Sequence variants of a minibinder against CbpM

The starting design is a 94-residue minibinder modelled against the chaperone modulatory protein CbpM of Pseudomonas putida.

Starting design: SLPANKLRRAMRRLARESGLDITIEIDEPGGEIPKFEPSPNPLVRELKRLIDEIAERGEFTAEMKVIIRLGGDLARALRLIIATLRRFIRDVLN

Target: MSSTLIVQLDMRTLCQEADVTAECVIEIVEHGIVEPSGRTPEDWLFDDQAPLVTKRAVKLHQELELEWEGVALALELLQEVQQLRSENNMLKQRLGRFIQM

Predicted starting complex, target first:
Amino acid sequence: MSSTLIVQLDMRTLCQEADVTAECVIEIVEHGIVEPSGRTPEDWLFDDQAPLVTKRAVKLHQELELEWEGVALALELLQEVQQLRSENNMLKQRLGRFIQM
Amino acid sequence: SLPANKLRRAMRRLARESGLDITIEIDEPGGEIPKFEPSPNPLVRELKRLIDEIAERGEFTAEMKVIIRLGGDLARALRLIIATLRRFIRDVLN
Repeated sequence: MSSTLIVQLDMRTLCQEADVTAECVIEIVEHGIVEPSGRTPEDWLFDDQAPLVTKRAVKLHQELELEWEGVALALELLQEVQQLRSENNMLKQRLGRFIQM
Repeated sequence: SLPANKLRRAMRRLARESGLDITIEIDEPGGEIPKFEPSPNPLVRELKRLIDEIAERGEFTAEMKVIIRLGGDLARALRLIIATLRRFIRDVLN
């Protein structure tokens, strides 16, 4: 039986982990790239995925010179591709018993 | 249960001595359990593994829910928690 673990980071911790400013995090939240709980930046709590997503967002913004809307779209599409590849691999495993792939 | 209370005391002691904000919730009724998605942080993955081991070996009658809120140095905090859980397994469950 698996237990539930929830790790929550405040704004300061996220900034430190992702090496970004609070202003950058506010942009990322406003564009829906990361979705914390809480009403104001001082109260925001982020999950343990947030540092990775934030780092990826900043990398896309800087290296591809994408506007934040483009970053959000790119990350959404990359997540969908990852999910589709995972599902494809699972389907191949289920069929592999009969096809010997 | 007795192992759960010992765990809560160990976590409260860690939080008091380190300044961490640690919350242990056990026997949460009826909540929906999200599909498991492994964390990209290897320390969080190890923490989850240890919590699962404690829940299984401690014979908890209900699913254990652990909420950890952290401010400051994430890696340092996670390493301290991991060390505490490893000691708990060694000293209480073995």

The binder's second strand pairs with a target strand, its Met64, Val66 and Ile68 making backbone hydrogen bonds along target Thr4, Ile6 and Gln8. From the binder's second helix, Leu47 and Ile51 cover target Leu5, while Val44 meets target Val7 and Asp48.

All structures and effects on binding here come from computation, not experiment. Each variant is compared with its parent, the best design so far. Residues belong to the binder unless labelled as the target's.

1. What is the binding consequence of p.Ile51Glu, p.Lys65Ser and p.Gly71Ile? Prediction: A large decline. The model finds no reliable placement for the binder. In the parent, Ile51 rests against target Leu5, Lys65 meets target Thr4, and loop residue Gly71 grazes target Asp10 and Thr13. A charge beside that leucine is plausibly costly, but the mutations are not tested separately.

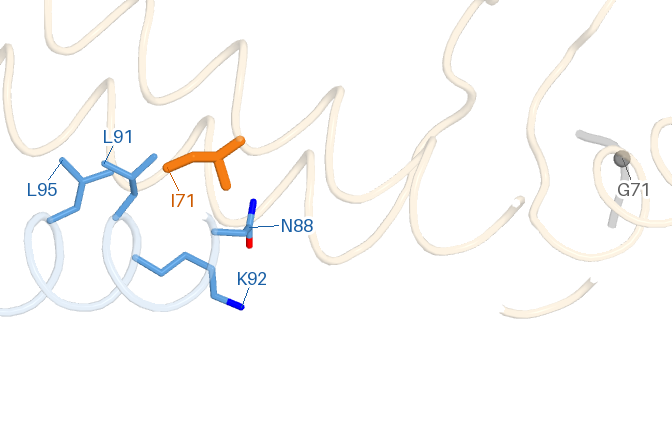
The p.Gly71Ile site with the parent overlaid on the variant's pose, showing the old residue in gray, the new in orange, and target Asn88, Leu91, Lys92 and Leu95 in blue. Only one of the repeated predictions is pictured each time, with dashes for its possible hydrogen bonds; the text goes by what most predictions agree on, which may be fewer bonds.

2. Does p.Ile67Thr improve, impair or maintain binding? Prediction: Likely improves it slightly. Either side chain at this strand position lies against target Ile6, so the contacts do not explain the gain. Threonine keeps the branched shape that suits strands, and the variant becomes the parent.

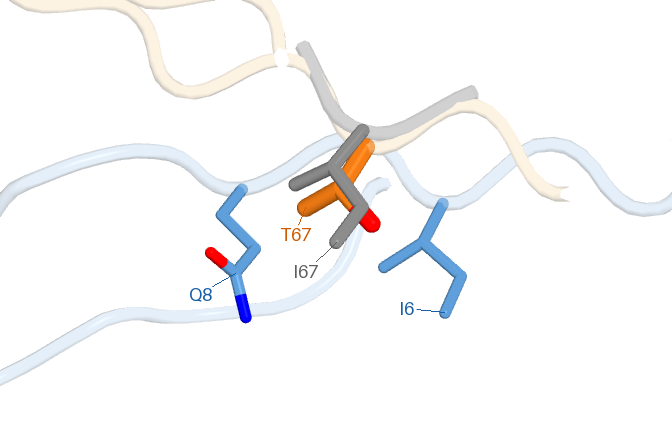
The p.Ile67Thr site with target Ile6 and Gln8.

3. Do p.Glu37Leu, p.Ala55Trp and p.Gly71Asn do anything to binding? Prediction: Yes, they weaken it. All three positions start with only marginal contact. Loop residues Leu37 and Asn71 now reach target Gln82 and Asp10 respectively, and helical Trp55 lies against target Ser2 and Ser3. Asp52 loses its hydrogen bond to target Ser3, perhaps crowded by the tryptophan. The parent stays.

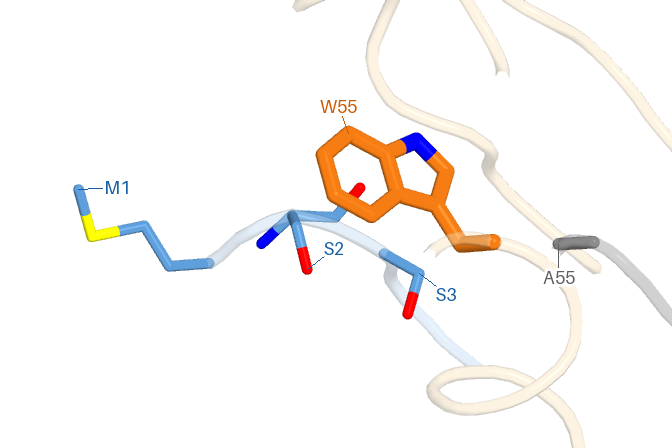
The p.Ala55Trp site with target Met1, Ser2 and Ser3.

4. Do p.Ala62Ile, p.Thr67Ile and p.Asp73Ser leave binding better or worse? Prediction: Better. The strand pairing slides, placing Val66 opposite target Ile6 and Gln8. Where Ala62 only brushes target Met1, Ile62 forms backbone hydrogen bonds with target Ser2 and Thr4. The restored Ile67 meets target Gln8 and Leu45, and Ser73 removes a negative charge near target Glu17. Added pairing and reduced repulsion may both help, though neither is isolated. This variant becomes the parent.

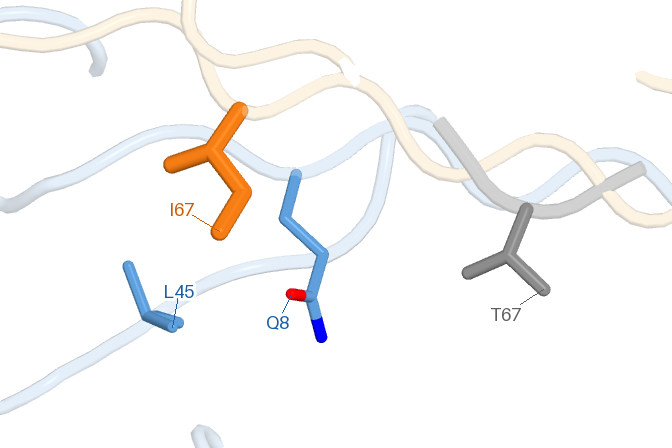
The p.Thr67Ile site with target Gln8 and Leu45, the parent overlaid on the variant's pose.

5. What is the binding consequence of p.Ile67Thr in this parent? Prediction: Essentially none. Threonine gains a hydrogen bond to target Gln8 but gives up isoleucine's contact with target Leu45, possibly an even trade. Its earlier slight benefit does not transfer to the shifted strand, and Ile67 stays.

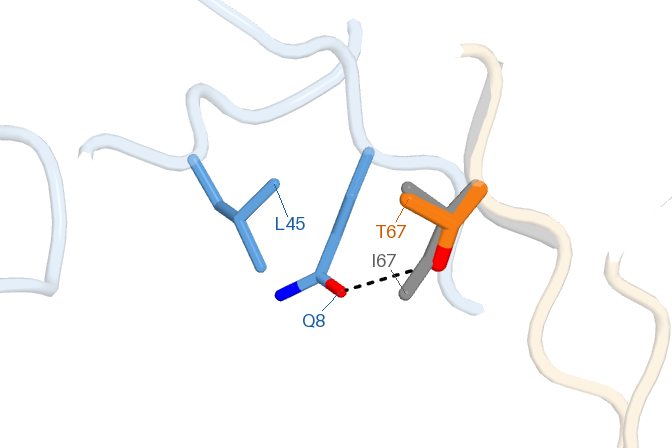
The p.Ile67Thr site with target Gln8 and Leu45.

6. Do p.Glu59Lys, p.Ile62His and p.Gly71Thr improve, impair or maintain binding? Prediction: Likely impair it greatly. The binder shifts, position 59 loses its faint contact with target Met1, and position 62 no longer pairs with target Ser2 and Thr4. Thr71 bonds to target Asp10, replacing glycine's backbone bond to target Thr13. Met64 also loses its pairing with target Ile6, suggesting a fraying strand. The parent stays.

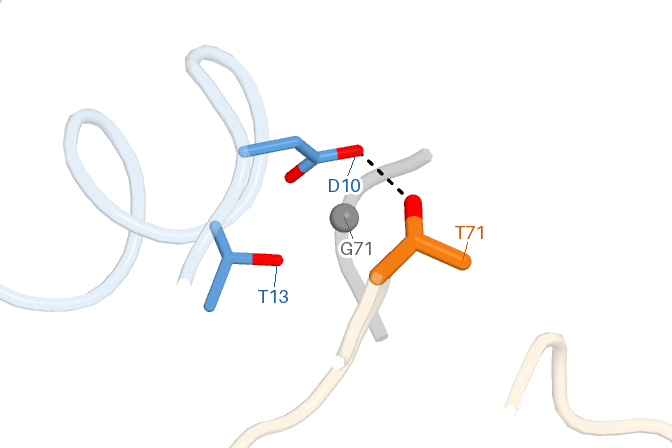
The p.Gly71Thr site with target Asp10 and Thr13, the parent overlaid on the variant's pose.

7. Does p.Val66Leu do anything to binding at all? Prediction: Not really, it is neutral. Leucine preserves the backbone pairing with target Ile6 and Gln8 and adds contact with target Val7. A slightly larger aliphatic side chain seems to fit without benefit, and it is not kept.

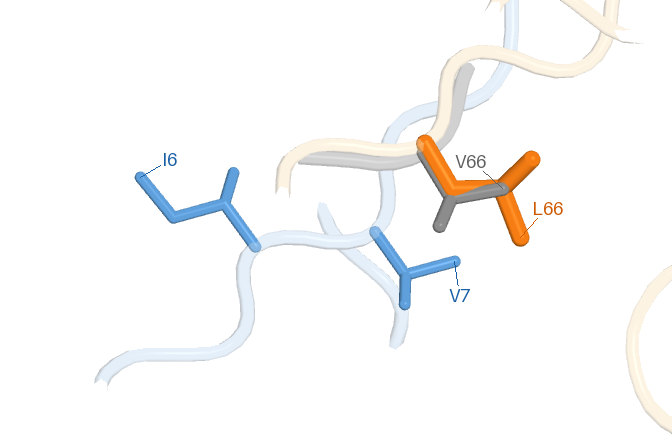
The p.Val66Leu site with target Ile6 and Val7.

8. Does p.Thr61Asn leave binding better or worse? Prediction: Neither; it looks about equal. This loop position goes from grazing target Ser2 to hydrogen bonding with its backbone. Leu70 loses its bond to target Thr13, which may offset the gain. Thr61 stays.

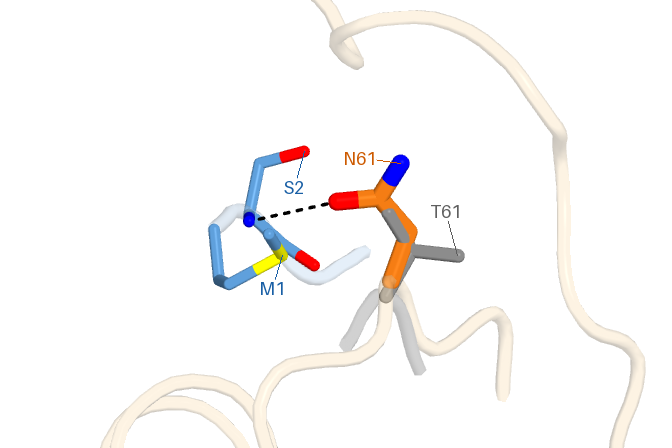
The p.Thr61Asn site with target Met1 and Ser2.

9. What is the binding consequence of p.Val44Lys, p.Lys65Val and p.Val66Leu? Prediction: A large decline. No dependable complex emerges, and the parent stays. Leu66 is tolerated alone, so suspicion falls on the other mutations or the combination. Lys65 normally lies against target Ile6, and Val44 against target Val7 and Asp48. A long, charged lysine may fit poorly at position 44 despite the nearby acid.

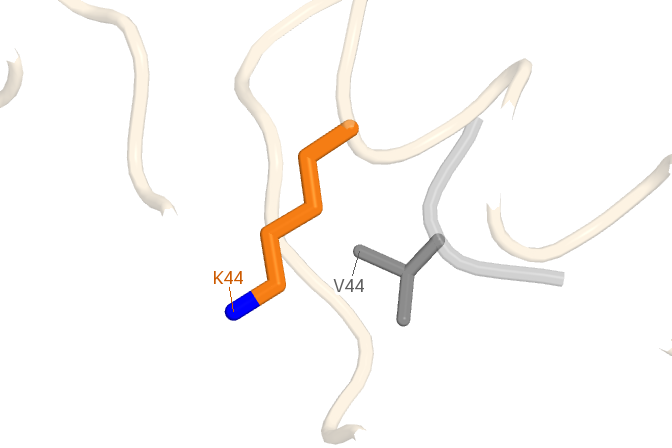
The p.Val44Lys site, the parent overlaid on the variant's pose.

10. Do p.Pro29Asp, p.Glu37Pro and p.Thr61Asn improve, impair or maintain binding? Prediction: Likely maintain it. Position 29 releases target Met1, position 37 comes just within reach of target Gln49, and Asn61 again bonds to target Ser2. These loop contacts appear to matter little on balance, and none of the mutations is kept.

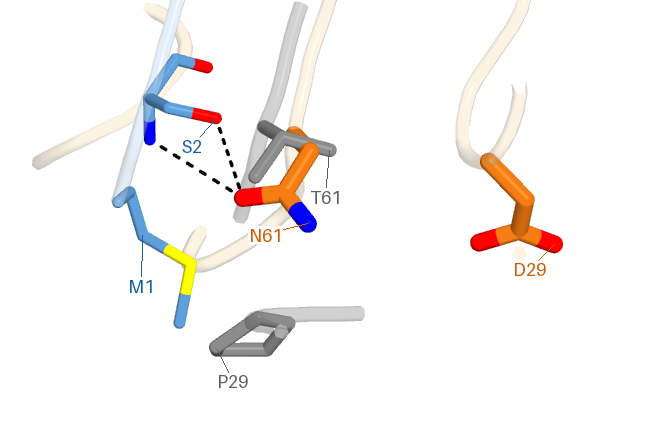
The p.Thr61Asn and p.Pro29Asp sites with target Met1 and Ser2.

11. Do p.Phe36Trp, p.Ile51Leu and p.Phe60Met do anything to binding? Prediction: Not really. Loop position 36, previously without steady contact, reaches target Thr4 and Leu5, while position 51 moves from target Leu5 to target Ser3. Position 60 remains peripheral. Tryptophan may supply the cover that Leu51 gives up. The parent stays.

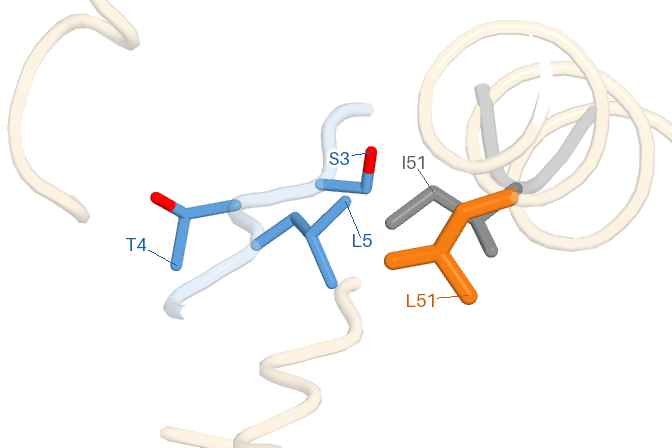
The p.Ile51Leu site with target Ser3, Thr4 and Leu5.

12. Do p.Leu47Tyr, p.Ile51His and p.Leu74His leave binding better or worse? Prediction: Much worse. The binder cannot be placed with confidence, and the parent stays. The variant replaces the aliphatic pair covering target Leu5, along with the third-helix leucine that leans on target Glu17. More polar rings probably suit this packing poorly, though their separate effects are unknown.

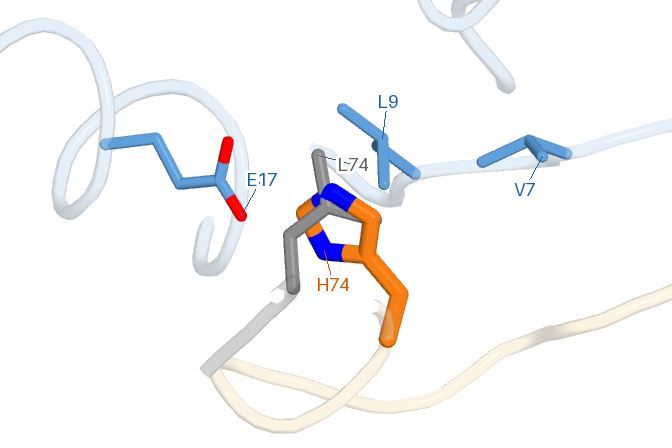
The p.Leu74His site with target Val7, Leu9 and Glu17.

13. What is the binding consequence of p.Glu63Ile, p.Lys65Thr and p.Leu70Asn? Prediction: Improvement. Ile63 settles against target Thr4, which glutamate only skims. Thr65 retains contact with target Ile6, and loop residue Asn70 retains backbone bonds to target Asp10 and Thr13. Elsewhere, Ile33 and Pro34 gain contacts with target Thr4, and Phe36 with target Leu5. Beta-branched residues at 63 and 65 may steady the strand, but credit belongs to the set. This variant becomes the parent.

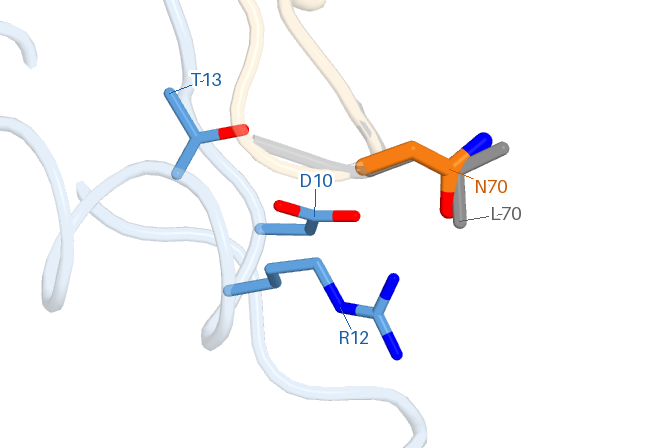
The p.Leu70Asn site with target Asp10, Arg12 and Thr13.

14. Do p.Glu25Ser, p.Pro34Gln and p.Ile68Pro improve, impair or maintain binding? Prediction: Likely impair it greatly. Pro68 still touches target Thr13 but loses the pairing with target Gln8 and Asp10. Proline lacks a backbone amide hydrogen, making it a likely cause. However, position 34 also releases target Thr4, while position 25 has no steady contact either way. The parent stays.

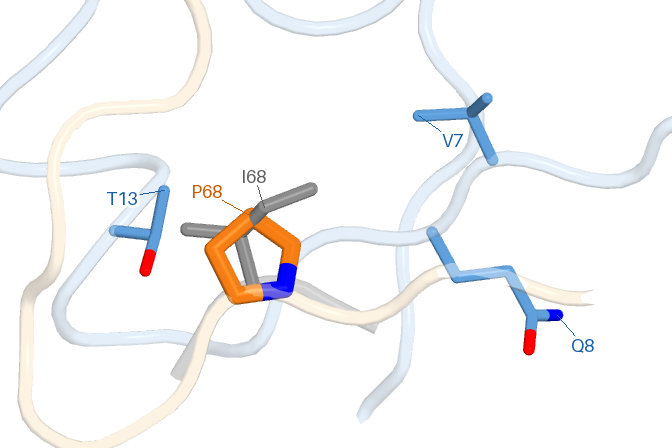
The p.Ile68Pro site with target Val7, Gln8 and Thr13.

15. Do p.Ile33Ser, p.Glu59Asp and p.Thr65Ile do anything to binding? Prediction: Not really, they are neutral together. Position 33 lets go of target Ser2 through Thr4, position 59 stays marginal, and Ile65 keeps contact with target Ile6. New hydrogen bonds from Glu32 to target Ser2 and from Lys35 to target Leu5 may compensate. The parent stays.

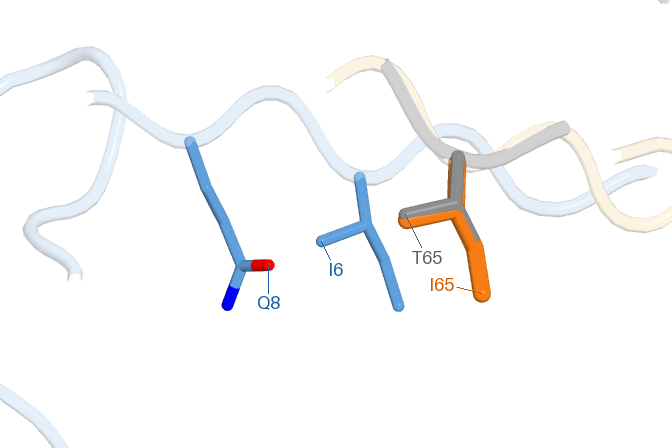
The p.Thr65Ile site with target Ile6 and Gln8.

16. Does p.Met64Leu leave binding better or worse? Prediction: Neither; it looks about equal. Both residues pair with target Thr4 and Ile6 and rest against target Leu5, so either hydrophobic side chain appears adequate. Met64 stays.

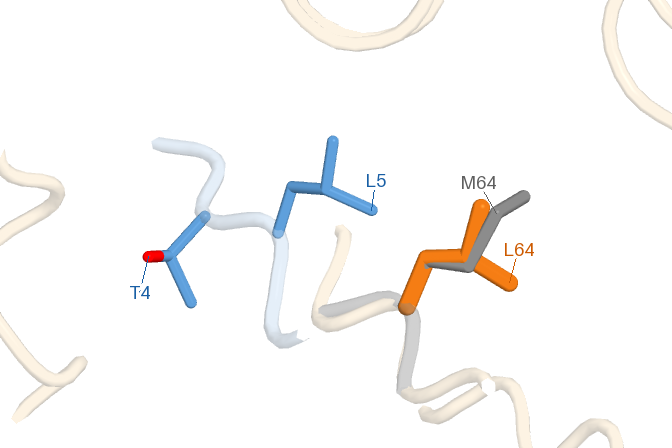
The p.Met64Leu site with target Thr4 and Leu5.

17. What is the binding consequence of p.Val66Trp? Prediction: A large decline. Valine pairs with target Ile6 and Gln8 in the middle of the strand, whereas tryptophan yields no trustworthy complex. Since leucine is tolerated here, the bulky ring probably exceeds the available space. Val66 stays.

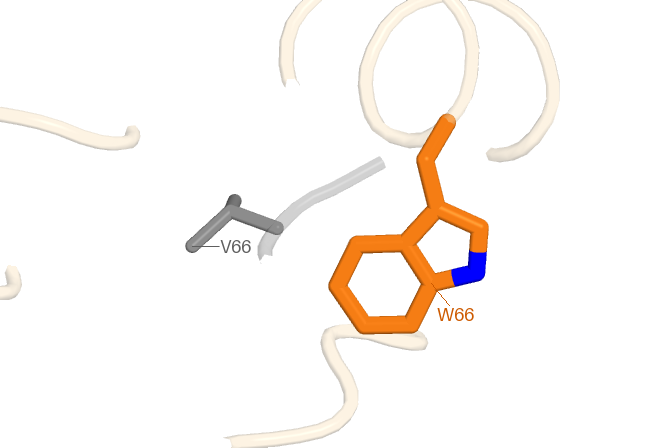
The p.Val66Trp site, the parent overlaid on the variant's pose.

The best design is variant 13, which is predicted to bind far better than the start and has a confidently modelled interface. It carries p.Ala62Ile, p.Glu63Ile, p.Lys65Thr, p.Leu70Asn and p.Asp73Ser.

Final design: SLPANKLRRAMRRLARESGLDITIEIDEPGGEIPKFEPSPNPLVRELKRLIDEIAERGEFTIIMTVIIRNGGSLARALRLIIATLRRFIRDVLN

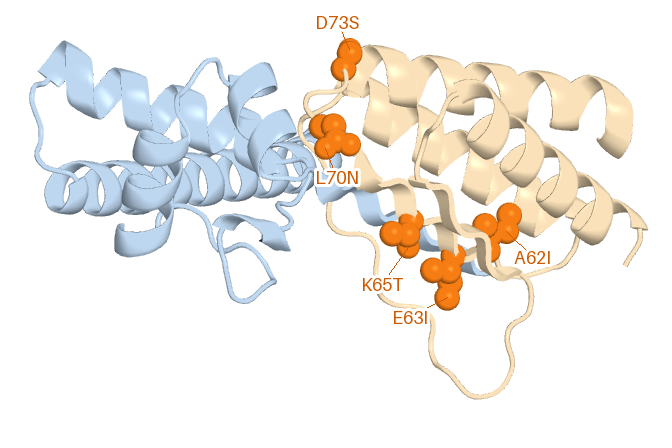
The whole final complex, with the target pale blue, the binder pale orange and side chains that differ from the start as orange spheres.

Against CbpM, the predictions favor a binder strand whose positions 62, 64, 66 and 68 pair with the target backbone from Thr4 to Asp10. They favor isoleucine at 62 and 68, methionine or leucine at 64, and valine or leucine at 66, with beta-branched residues in between. Aliphatic helix residues at 44, 47 and 51 cover target Val7 and Leu5. The loop beside target Asp10, Thr13 and Glu17 fares best with Gly71 and an uncharged residue at 73, although that evidence comes from combined mutations.

The clearest thing to avoid is tryptophan at 66. Combined variants also argue against proline at 68, histidine at 62, and charges or polar rings on the contacting face of the helix. Extra hydrogen bonds at the edge of the interface bring no predicted gain by themselves.